Reshaping a minibinder against a helix-turn-helix domain

The target is a helix-turn-helix domain from Pseudomonadota: MDLQAIFTTRFKQARKAKKLTQEQLGIAIGLDEFVASTRINRYEKGIHLPDLQTLARIAEILDVPPAFFFAEDVLAENILIFKMNNNEKKASMKTNPLQNKFSDLK

The starting design is a 64-residue minibinder: EKKLEELELMKDEAEELIKYFKDMRDEIIAEGPGEPKNKKDIKILSEIIEVLEEVYEAAKEAAQ

The two are predicted to dock like this:
Amino acid sequence: MDLQAIFTTRFKQARKAKKLTQEQLGIAIGLDEFVASTRINRYEKGIHLPDLQTLARIAEILDVPPAFFFAEDVLAENILIFKMNNNEKKASMKTNPLQNKFSDLK
Amino acid sequence: EKKLEELELMKDEAEELIKYFKDMRDEIIAEGPGEPKNKKDIKILSEIIEVLEEVYEAAKEAAQ
């Protein structure tokens, strides 16, 4: 299990999905503008893992559960489906989304 | 068949991560759960574990 490699992959994936630069993400989580891109780049390169409180802020900005960053492809996919289902549970309930445990991602 | 194998592998991965984060949380609790930094870290780890446990249970139900 190579959690560092998994983290860097998921981190870049989530950042790019939000179309944020490393600097923009760093500023959004509260880093000083002078170090924002450098700190985020170090996380994305796997030089450092963020501490848990920083991770939580990153997850909030990137709109993923923090667990997403440590999961391989299939588990990561299902973590996102779980998050989507919880959000839609409050908005509307059309089908049985929680029993769609392996929705086909493209 | 093949989807059941993926389900079992995903369930095993979730179980491994749950153990990893529970061990981390237990270590922080042993250091001193009253410290403000530790309280926040314990809460974050608990949220991570909760999500993993929900996905684990869903996978387990699907596999019967």
């Amino acid at each position: 299990m190579d959690l560092q490699a998994i983290f860097t992959t998921r981190f870049k994936q989530a950042r790019k999905a939000k179309k944020l630069t490393q600097e923009q993400l760093g500023i959004a989580i509260g880093l000083d503008e002078f170090v924002a891109s450098t700190r985020i780049n170090r996380y994305e390169k796997g030089i450092h893992l963020p501490d848990l409180q920083t991770l939580a802020r990153i997850a909030e900005i990137l709109d993923v559960p923090p667990a997403f960053f440590f999961a391989e492809d299939v588990l990561a996919e299902n973590i996102l489906i779980f998050k989507m289902n919880n959000n839609e549970k409050k908005a509307s309930m059309k089908t049985n989304p929680l029993q769609n445990k392996f929705s086909d991602l493209k | 068949e093949k989807k059941l194998e993926e389900l079992e592998l995903m369930k095993d991965e979730a179980e491994e991560l749950i153990k990893y984060f529970k061990d981390m949380r237990d270590e922080i609790i042993a250091e001193g759960p009253g410290e403000p930094k530790n309280k926040k870290d314990i809460k974050i780890l608990s949220e991570i574990i909760e999500v993993l446990e929900e996905v684990y249970e869903a996978a387990k139900e699907a596999a019967q």

The binder lays two helices across a largely hydrophobic site. Its first helix runs past the target's Met1, Leu3, Phe70, Glu72, Val74 and Leu75. Its second reaches from the target's Leu52, Gln53 and Ala56, over Pro66 and Ala67, to Ile79 and Phe82.

All structures and outcomes here are computed, with no experimental measurements behind them. Each step alters the best design so far and is compared with it.

We begin by changing glutamate 13 to proline, methionine 24 to leucine and leucine 52 to arginine. The glutamate hydrogen-bonds to the backbone of target Glu72 and leans on Leu75, the methionine grazes target Leu52, and the leucine rests on target Ala67. For this variant, the predicted strength of binding shrinks sharply, so the starting design stays.

The binder shifts, and Pro13 hardly reaches the target. Arg52 bonds to the backbone of target Phe70, but the binder's Met10 loses target Leu75 and Asn78. Proline within a helix and a charge among hydrophobic residues are both plausible culprits.

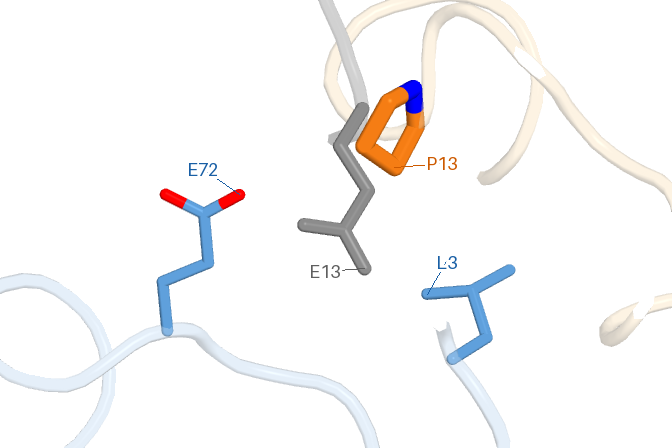
Glutamate 13 to proline near target Leu3 and Glu72, with the old binder laid onto the new pose, the old side chain gray, the new one orange and target residues blue. Here and below, any dashes link polar atoms that lie close in one sampled model; the text follows the consensus of the predictions, so the two can differ.

Next come leucine 7 to glutamate and alanine 58 to phenylalanine, one on each helix and neither in steady contact. Given these changes, the binder will likely bind no differently, and they are set aside. Phe58 reaches target Phe82, but this aromatic pairing brings no evident benefit.

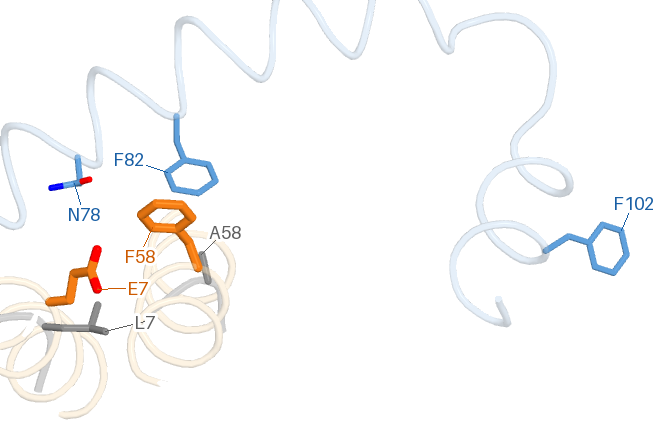
Alanine 58 to phenylalanine and leucine 7 to glutamate, with target Asn78, Phe82 and Phe102.

The following step changes lysine 3 to leucine, leucine 7 to tyrosine and isoleucine 44 to glutamate. Only the isoleucine has steady contacts, against target Leu52, Gln53 and Ala56. Binding drops, per the model, and nothing is kept. Glu44 retains only Ala56, though the binder's Lys40 and Asp41 gain hydrogen bonds to target Gln53. Those bonds may not repay the loss of hydrophobic cover on target Leu52.

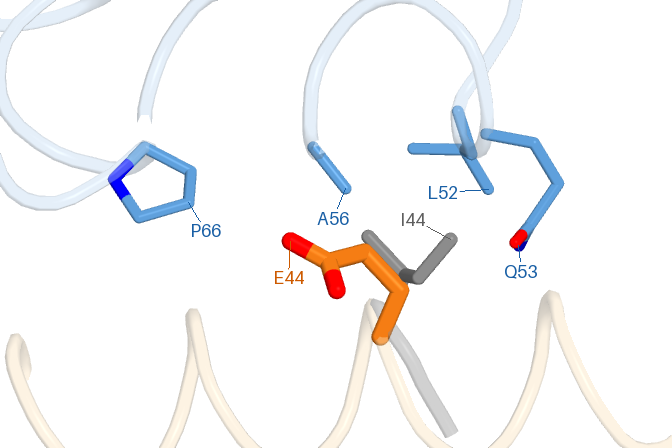
Isoleucine 44 to glutamate, with target Leu52, Gln53, Ala56 and Pro66.

Now we change glutamate 13 to arginine and glutamate 54 to tyrosine. The first bonds to the backbone of target Glu72 despite their like charges, while the second lies against target Phe82. The pair seems to diminish predicted affinity and is dropped. Arg13 forms a salt bridge with Glu72 but gives up the backbone bond and the packing on target Leu75, which may matter more than matching charges. Tyr54, still against Phe82, could also contribute.

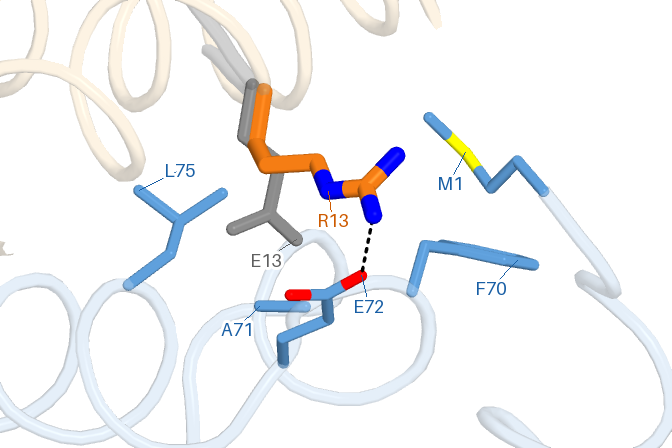
Glutamate 13 to arginine, with target Phe70, Glu72 and Leu75.

Leucine 7 to alanine comes with lysine 40 to isoleucine. The leucine has no steady partner, and the lysine lies against target Gln53. The result is predicted to grip the target just as firmly, leaving the starting design in place. Ile40 also meets Gln53, so the lysine's charge appears dispensable.

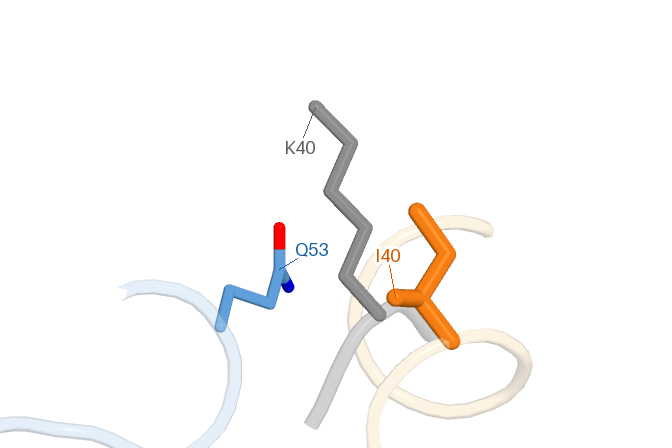
Lysine 40 to isoleucine beside target Gln53.

Then we change glutamate 1 to glutamine, at the binder's free tip, and leucine 52 to tyrosine, where the second helix rests on target Ala67. For this variant, the predicted strength of binding grows, and it becomes the best design so far.

Tyr52 hydrogen-bonds to the backbone of target Ala67 and extends its packing to Leu75 and Ile79. Elsewhere, the binder's Asp41 bonds to target Gln53 and its Ala58 meets target Phe82. Gln1 has no steady contact, so the ring's fuller fit is the likelier explanation, though it is not tested alone.

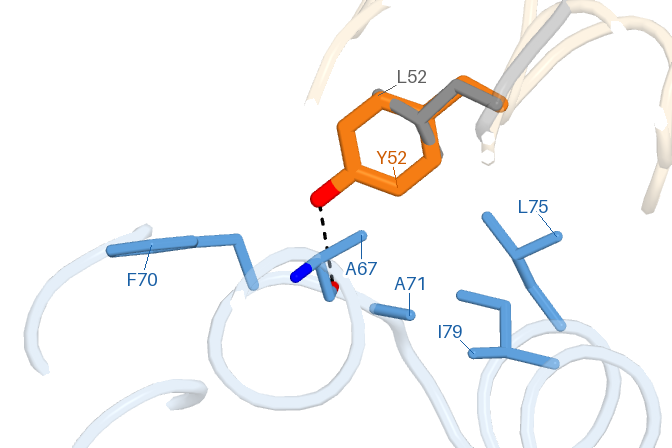
Leucine 52 to tyrosine, with target Ala67, Leu75 and Ile79.

With Gln1 and Tyr52 carried forward, we change glutamate 15 to serine, glutamate 54 to serine and valine 55 to methionine. Glu15 has no steady partner, Glu54 skims target Phe82 and Asn86, and Val55 sits against target Leu75, Ile79 and Phe82. This binder will likely bind about as well and is not kept. The longer Met55 adds target Asn78, while Ser54 falls out of contact, so small effects could be cancelling.

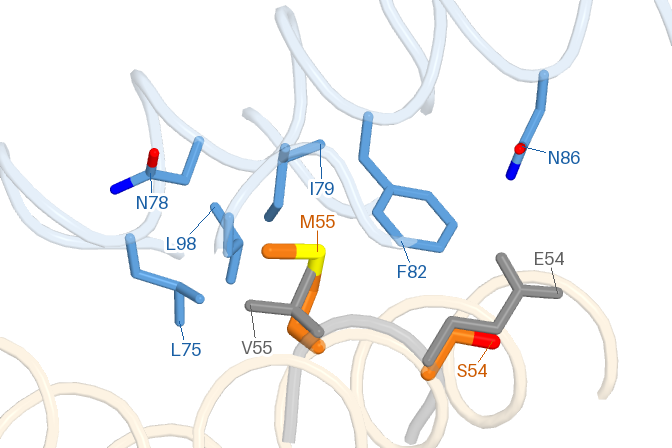
Valine 55 to methionine and glutamate 54 to serine, with target Leu75, Asn78, Ile79 and Phe82.

Next are methionine 10 to isoleucine and isoleucine 44 to valine. The methionine covers target Val74, Leu75 and Asn78, and the isoleucine spans target Leu52, Gln53 and Ala56. Modelled binding holds steady, and the best design so far stands. Ile10 loses Leu75, Val44 keeps only Leu52, and the binder's Lys40 gains a backbone bond to target Gln53. Shorter side chains seem tolerable here when they stay hydrophobic.

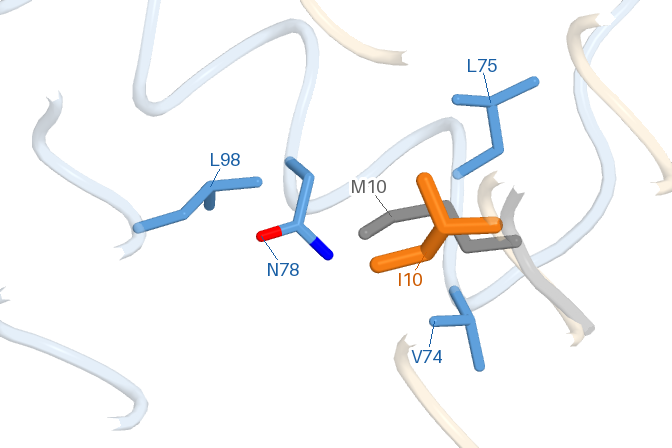
Methionine 10 to isoleucine, with target Val74, Leu75 and Asn78.

Tyrosine 20 to phenylalanine is paired with glutamate 61 to leucine. The tyrosine rests on target Leu3, and the glutamate hydrogen-bonds to target Asn96. The changes seem to leave predicted affinity intact and are not adopted. Phe20 still meets Leu3, while Leu61 loses contact, suggesting that neither the hydroxyl nor the bond to Asn96 is essential.

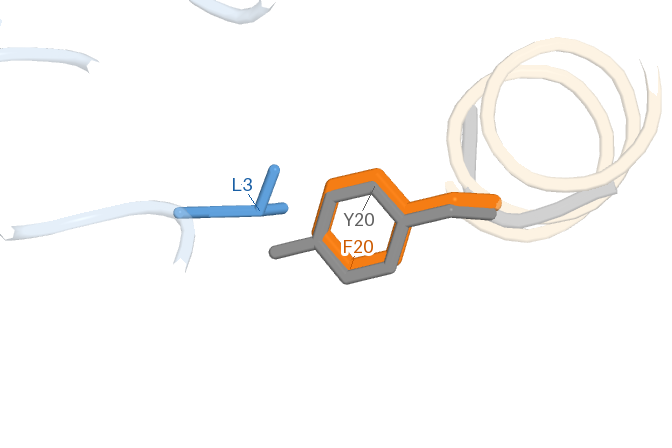
Tyrosine 20 to phenylalanine beside target Leu3.

We then change glutamate 6 to lysine, tyrosine 52 to asparagine and glutamate 61 to tyrosine. The glutamates meet target Val74 and Asn96 respectively, and Tyr52 lies among target Ala67, Leu75 and Ile79. The variant is expected to grip just as firmly and is set aside. Yet Lys6 and Asn52 only brush their neighbors, and Tyr61 has no steady partner. The contacts do not explain this tolerance, which cautions against calling the ring at 52 indispensable.

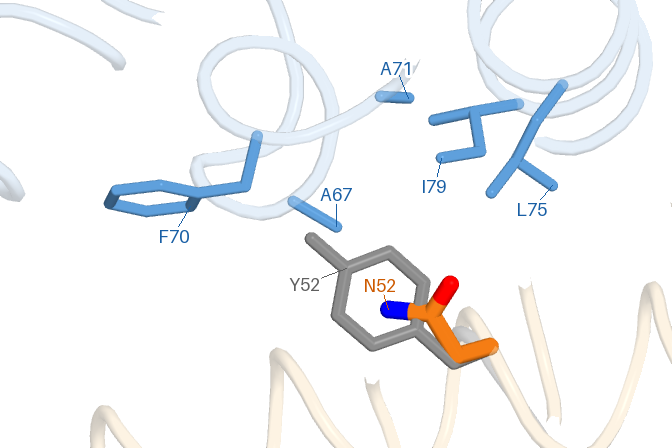
Tyrosine 52 to asparagine, with target Ala67, Leu75 and Ile79.

Another step changes tyrosine 52 to serine, glutamate 54 to arginine and valine 55 to leucine. Together the old residues face target Ala67, Leu75, Ile79 and Phe82. The predicted strength of binding shrinks, so the variant is discarded.

Ser52 scarcely reaches target Ala67, and the binder's Glu13 loses its bond to target Glu72. Arg54 lies on target Phe82, and Leu55 adds target Asn78. Since asparagine at 52 was tolerated, losing the ring is probably not the whole story.

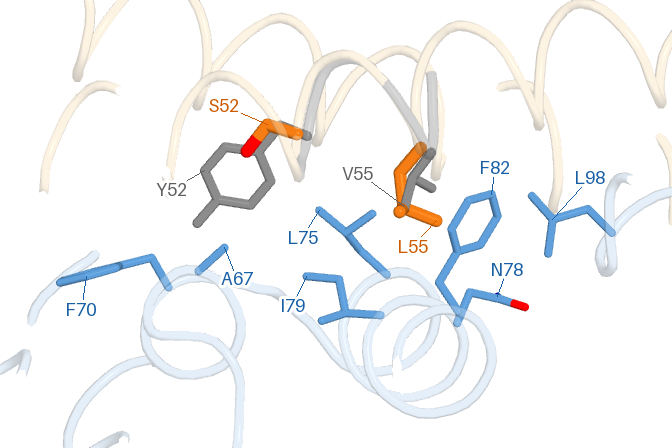
Valine 55 to leucine and tyrosine 52 to serine, with target Ala67, Leu75, Ile79 and Phe82.

On the first helix, we change glutamate 6 to lysine and tyrosine 20 to histidine, which touch target Val74 and Leu3 respectively. Given these, the binder will likely bind no differently, and neither is kept. Lys6 draws back from Val74, while His20 stays on Leu3. Both positions appear forgiving.

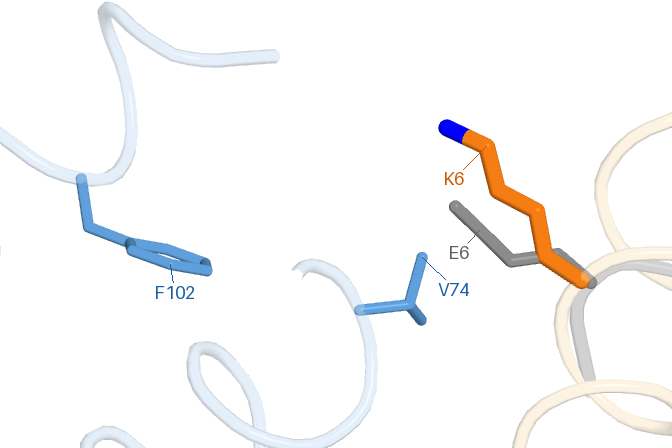
Glutamate 6 to lysine, with target Val74 and Phe102.

Next we change alanine 14 to valine, phenylalanine 21 to asparagine and alanine 62 to leucine. Ala14 touches target Leu75, Phe21 rests on target Phe70, and Ala62 skims target Leu98, Gln99 and Leu105. Binding holds steady in the model, and the changes are left behind. Val14 keeps Leu75, while Asn21 and Leu62 lose contact. The aromatic pairing with Phe70 may matter less than it looks.

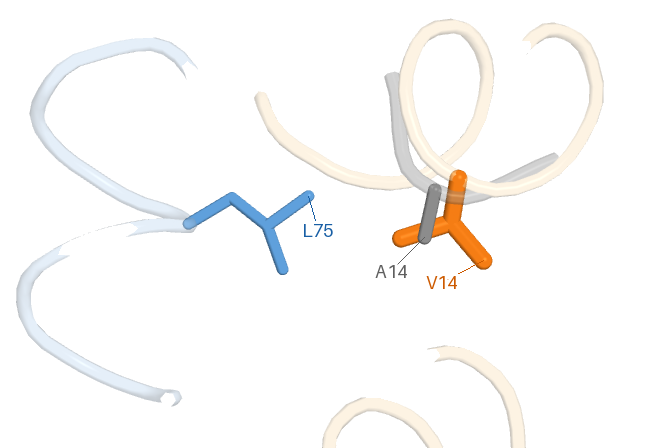
Alanine 14 to valine beside target Leu75.

Methionine 10 to isoleucine returns, now with glutamate 47 to aspartate. The methionine covers target Val74, Leu75 and Asn78, and the glutamate grazes target Pro66. This pair seems to leave predicted affinity intact and is not adopted. Ile10 again gives up Leu75 and Asp47 falls short of the target, so both lost contacts look expendable.

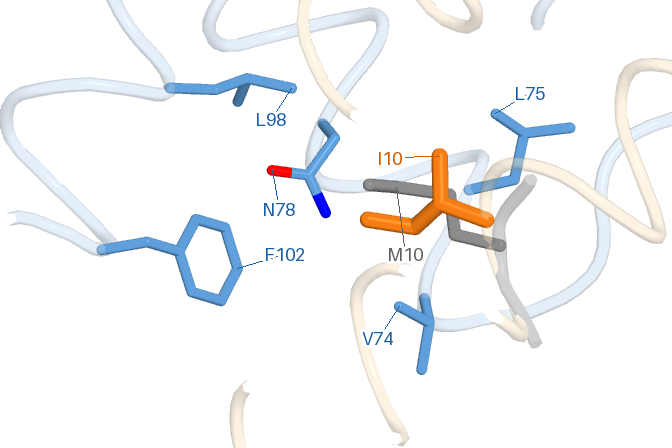
Methionine 10 to isoleucine, with target Val74, Leu75, Asn78 and Leu98.

Now come glutamine 1 to serine, glutamate 50 to serine and valine 55 to methionine. Only the valine has steady contacts, with target Leu75, Ile79 and Phe82. The resulting binder is predicted to grip more firmly and becomes the best design so far, carrying all three changes forward.

Met55 adds target Asn78, the binder's Ala62 settles against target Leu98, and both serines stay clear. A flexible methionine may fill this patch well, but it brought no gain earlier with different partners, so the credit belongs to the combination.

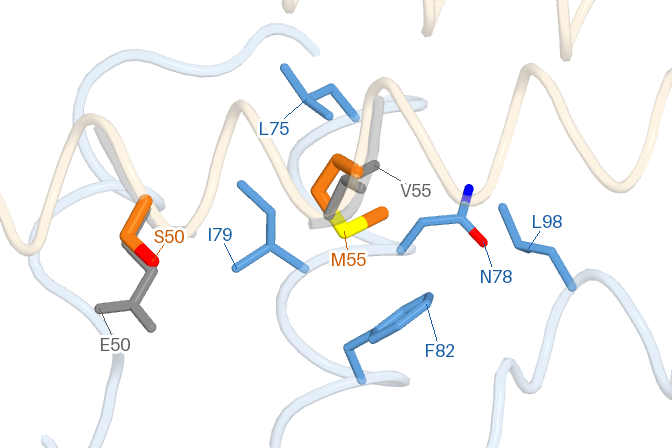
Valine 55 to methionine and glutamate 50 to serine, with target Leu75, Asn78, Ile79 and Phe82.

From there we change valine 51 to isoleucine and tyrosine 52 to phenylalanine. Both touch target Ala67 and Ile79, and the tyrosine also reaches Leu75 and bonds to the Ala67 backbone. The predicted strength of binding persists, and the best design so far stays. Ile51 adds target Phe82, while Phe52 keeps the packing without the bond. The hydroxyl appears optional, at least beside Ile51.

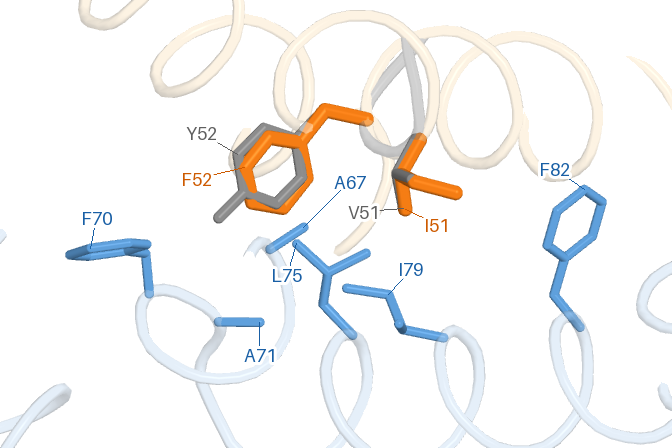
Tyrosine 52 to phenylalanine and valine 51 to isoleucine, with target Ala67, Leu75, Ile79 and Phe82.

Then come lysine 3 to phenylalanine, glutamate 13 to aspartate and methionine 55 to valine. In this design Lys3 lies on target Phe102, Glu13 bonds to target Glu72, and Met55 spans target Leu75, Asn78, Ile79 and Phe82. The variant will likely bind no differently and is not kept.

Phe3 meets target Leu105 instead, Asp13 preserves the backbone bond, and Val55 loses Leu75. The binder's Glu6 gains a salt bridge to target Lys101. Methionine is apparently not required at 55 in this setting.

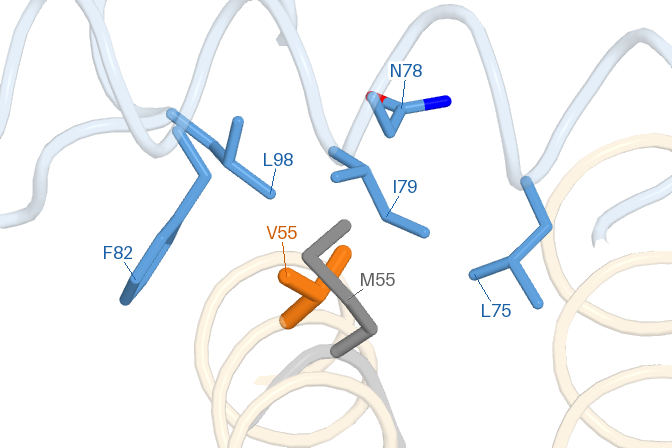
Methionine 55 to valine, with target Leu75, Asn78, Ile79 and Phe82.

We next change lysine 3 to serine, leucine 45 to proline and glutamate 61 to glutamine, which meet target Phe102, Leu52 and Asn96 respectively. Modelled binding drops, and the variant is discarded. Ser3 and Gln61 lose contact. Pro45 still touches target Leu52, but the binder's Asp41 no longer does. Positions 3 and 61 have tolerated other changes, so proline distorting the second helix is the leading suspect.

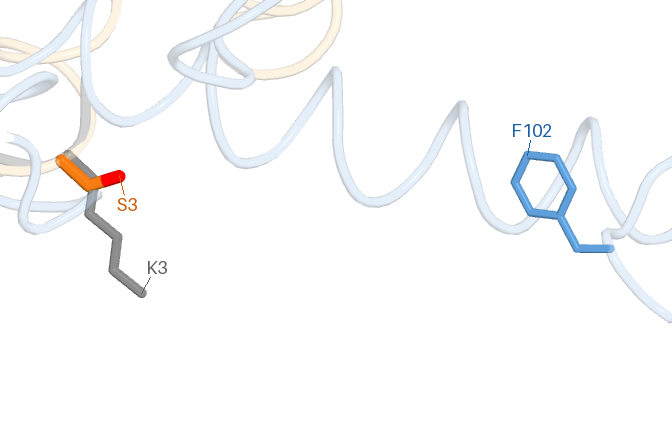
Lysine 3 to serine near target Phe102.

Another combination is tyrosine 20 to leucine, methionine 55 to isoleucine and alanine 58 to isoleucine. Tyr20 rests on target Leu3, Met55 spans target Leu75 to Phe82, and Ala58 touches target Phe82 and Leu98 while its backbone bonds to Asn96. These changes seem to leave predicted affinity intact and are not adopted. Leu20 keeps Leu3, Ile55 retains Leu75 and Ile79, and Ile58 meets target Leu98 and Gln99. Several hydrophobic shapes appear to serve equally well.

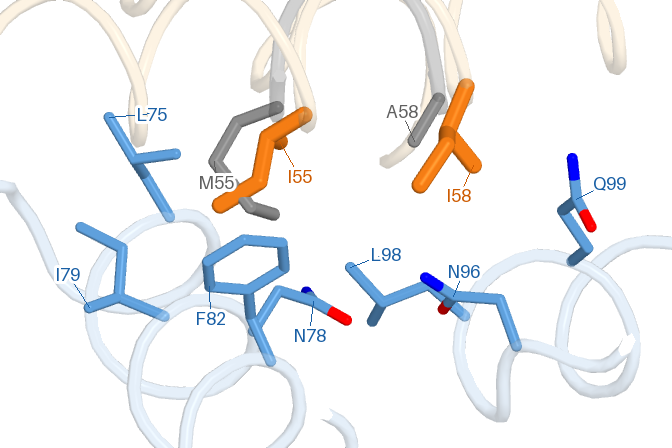
Methionine 55 to isoleucine and alanine 58 to isoleucine, with target Leu75, Ile79, Phe82 and Leu98.

The best design overall carries Ser1, Ser50, Tyr52 and Met55. It is predicted to bind far better than the start, with a confidently modelled interface. Its sequence is: SKKLEELELMKDEAEELIKYFKDMRDEIIAEGPGEPKNKKDIKILSEIISVYEEMYEAAKEAAQ

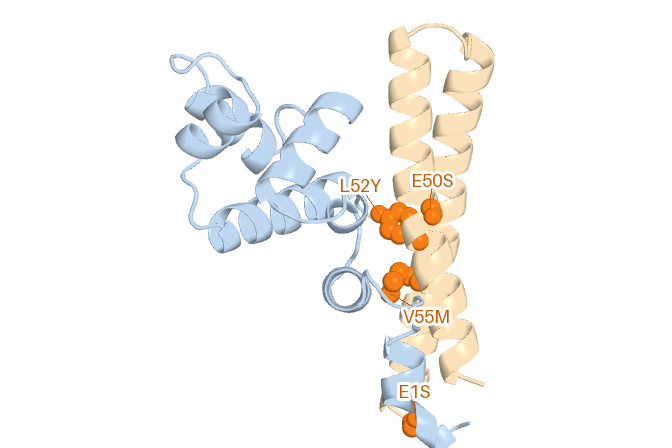
The final complex, with the target pale blue, the binder pale orange and side chains that differ from the start as orange spheres.

The predictions favor a binder whose second helix covers the target's Ala67, Leu75, Ile79 and Phe82. That means an aromatic ring at binder position 52, although asparagine passed in one combination, and hydrophobic side chains at 51 and 55. They also favor a hydrophobic residue at 44 against target Leu52. On the first helix, they support methionine or isoleucine at 10, near target Val74, and glutamate or aspartate at 13 to bond with the backbone of target Glu72. Positions 6, 20 and 61 look permissive.

The predictions disfavor proline within either helix, arginine at 13, glutamate at 44, arginine or serine at 52, and tyrosine or arginine at 54. Each appeared alongside other changes, so these are warnings with shared blame.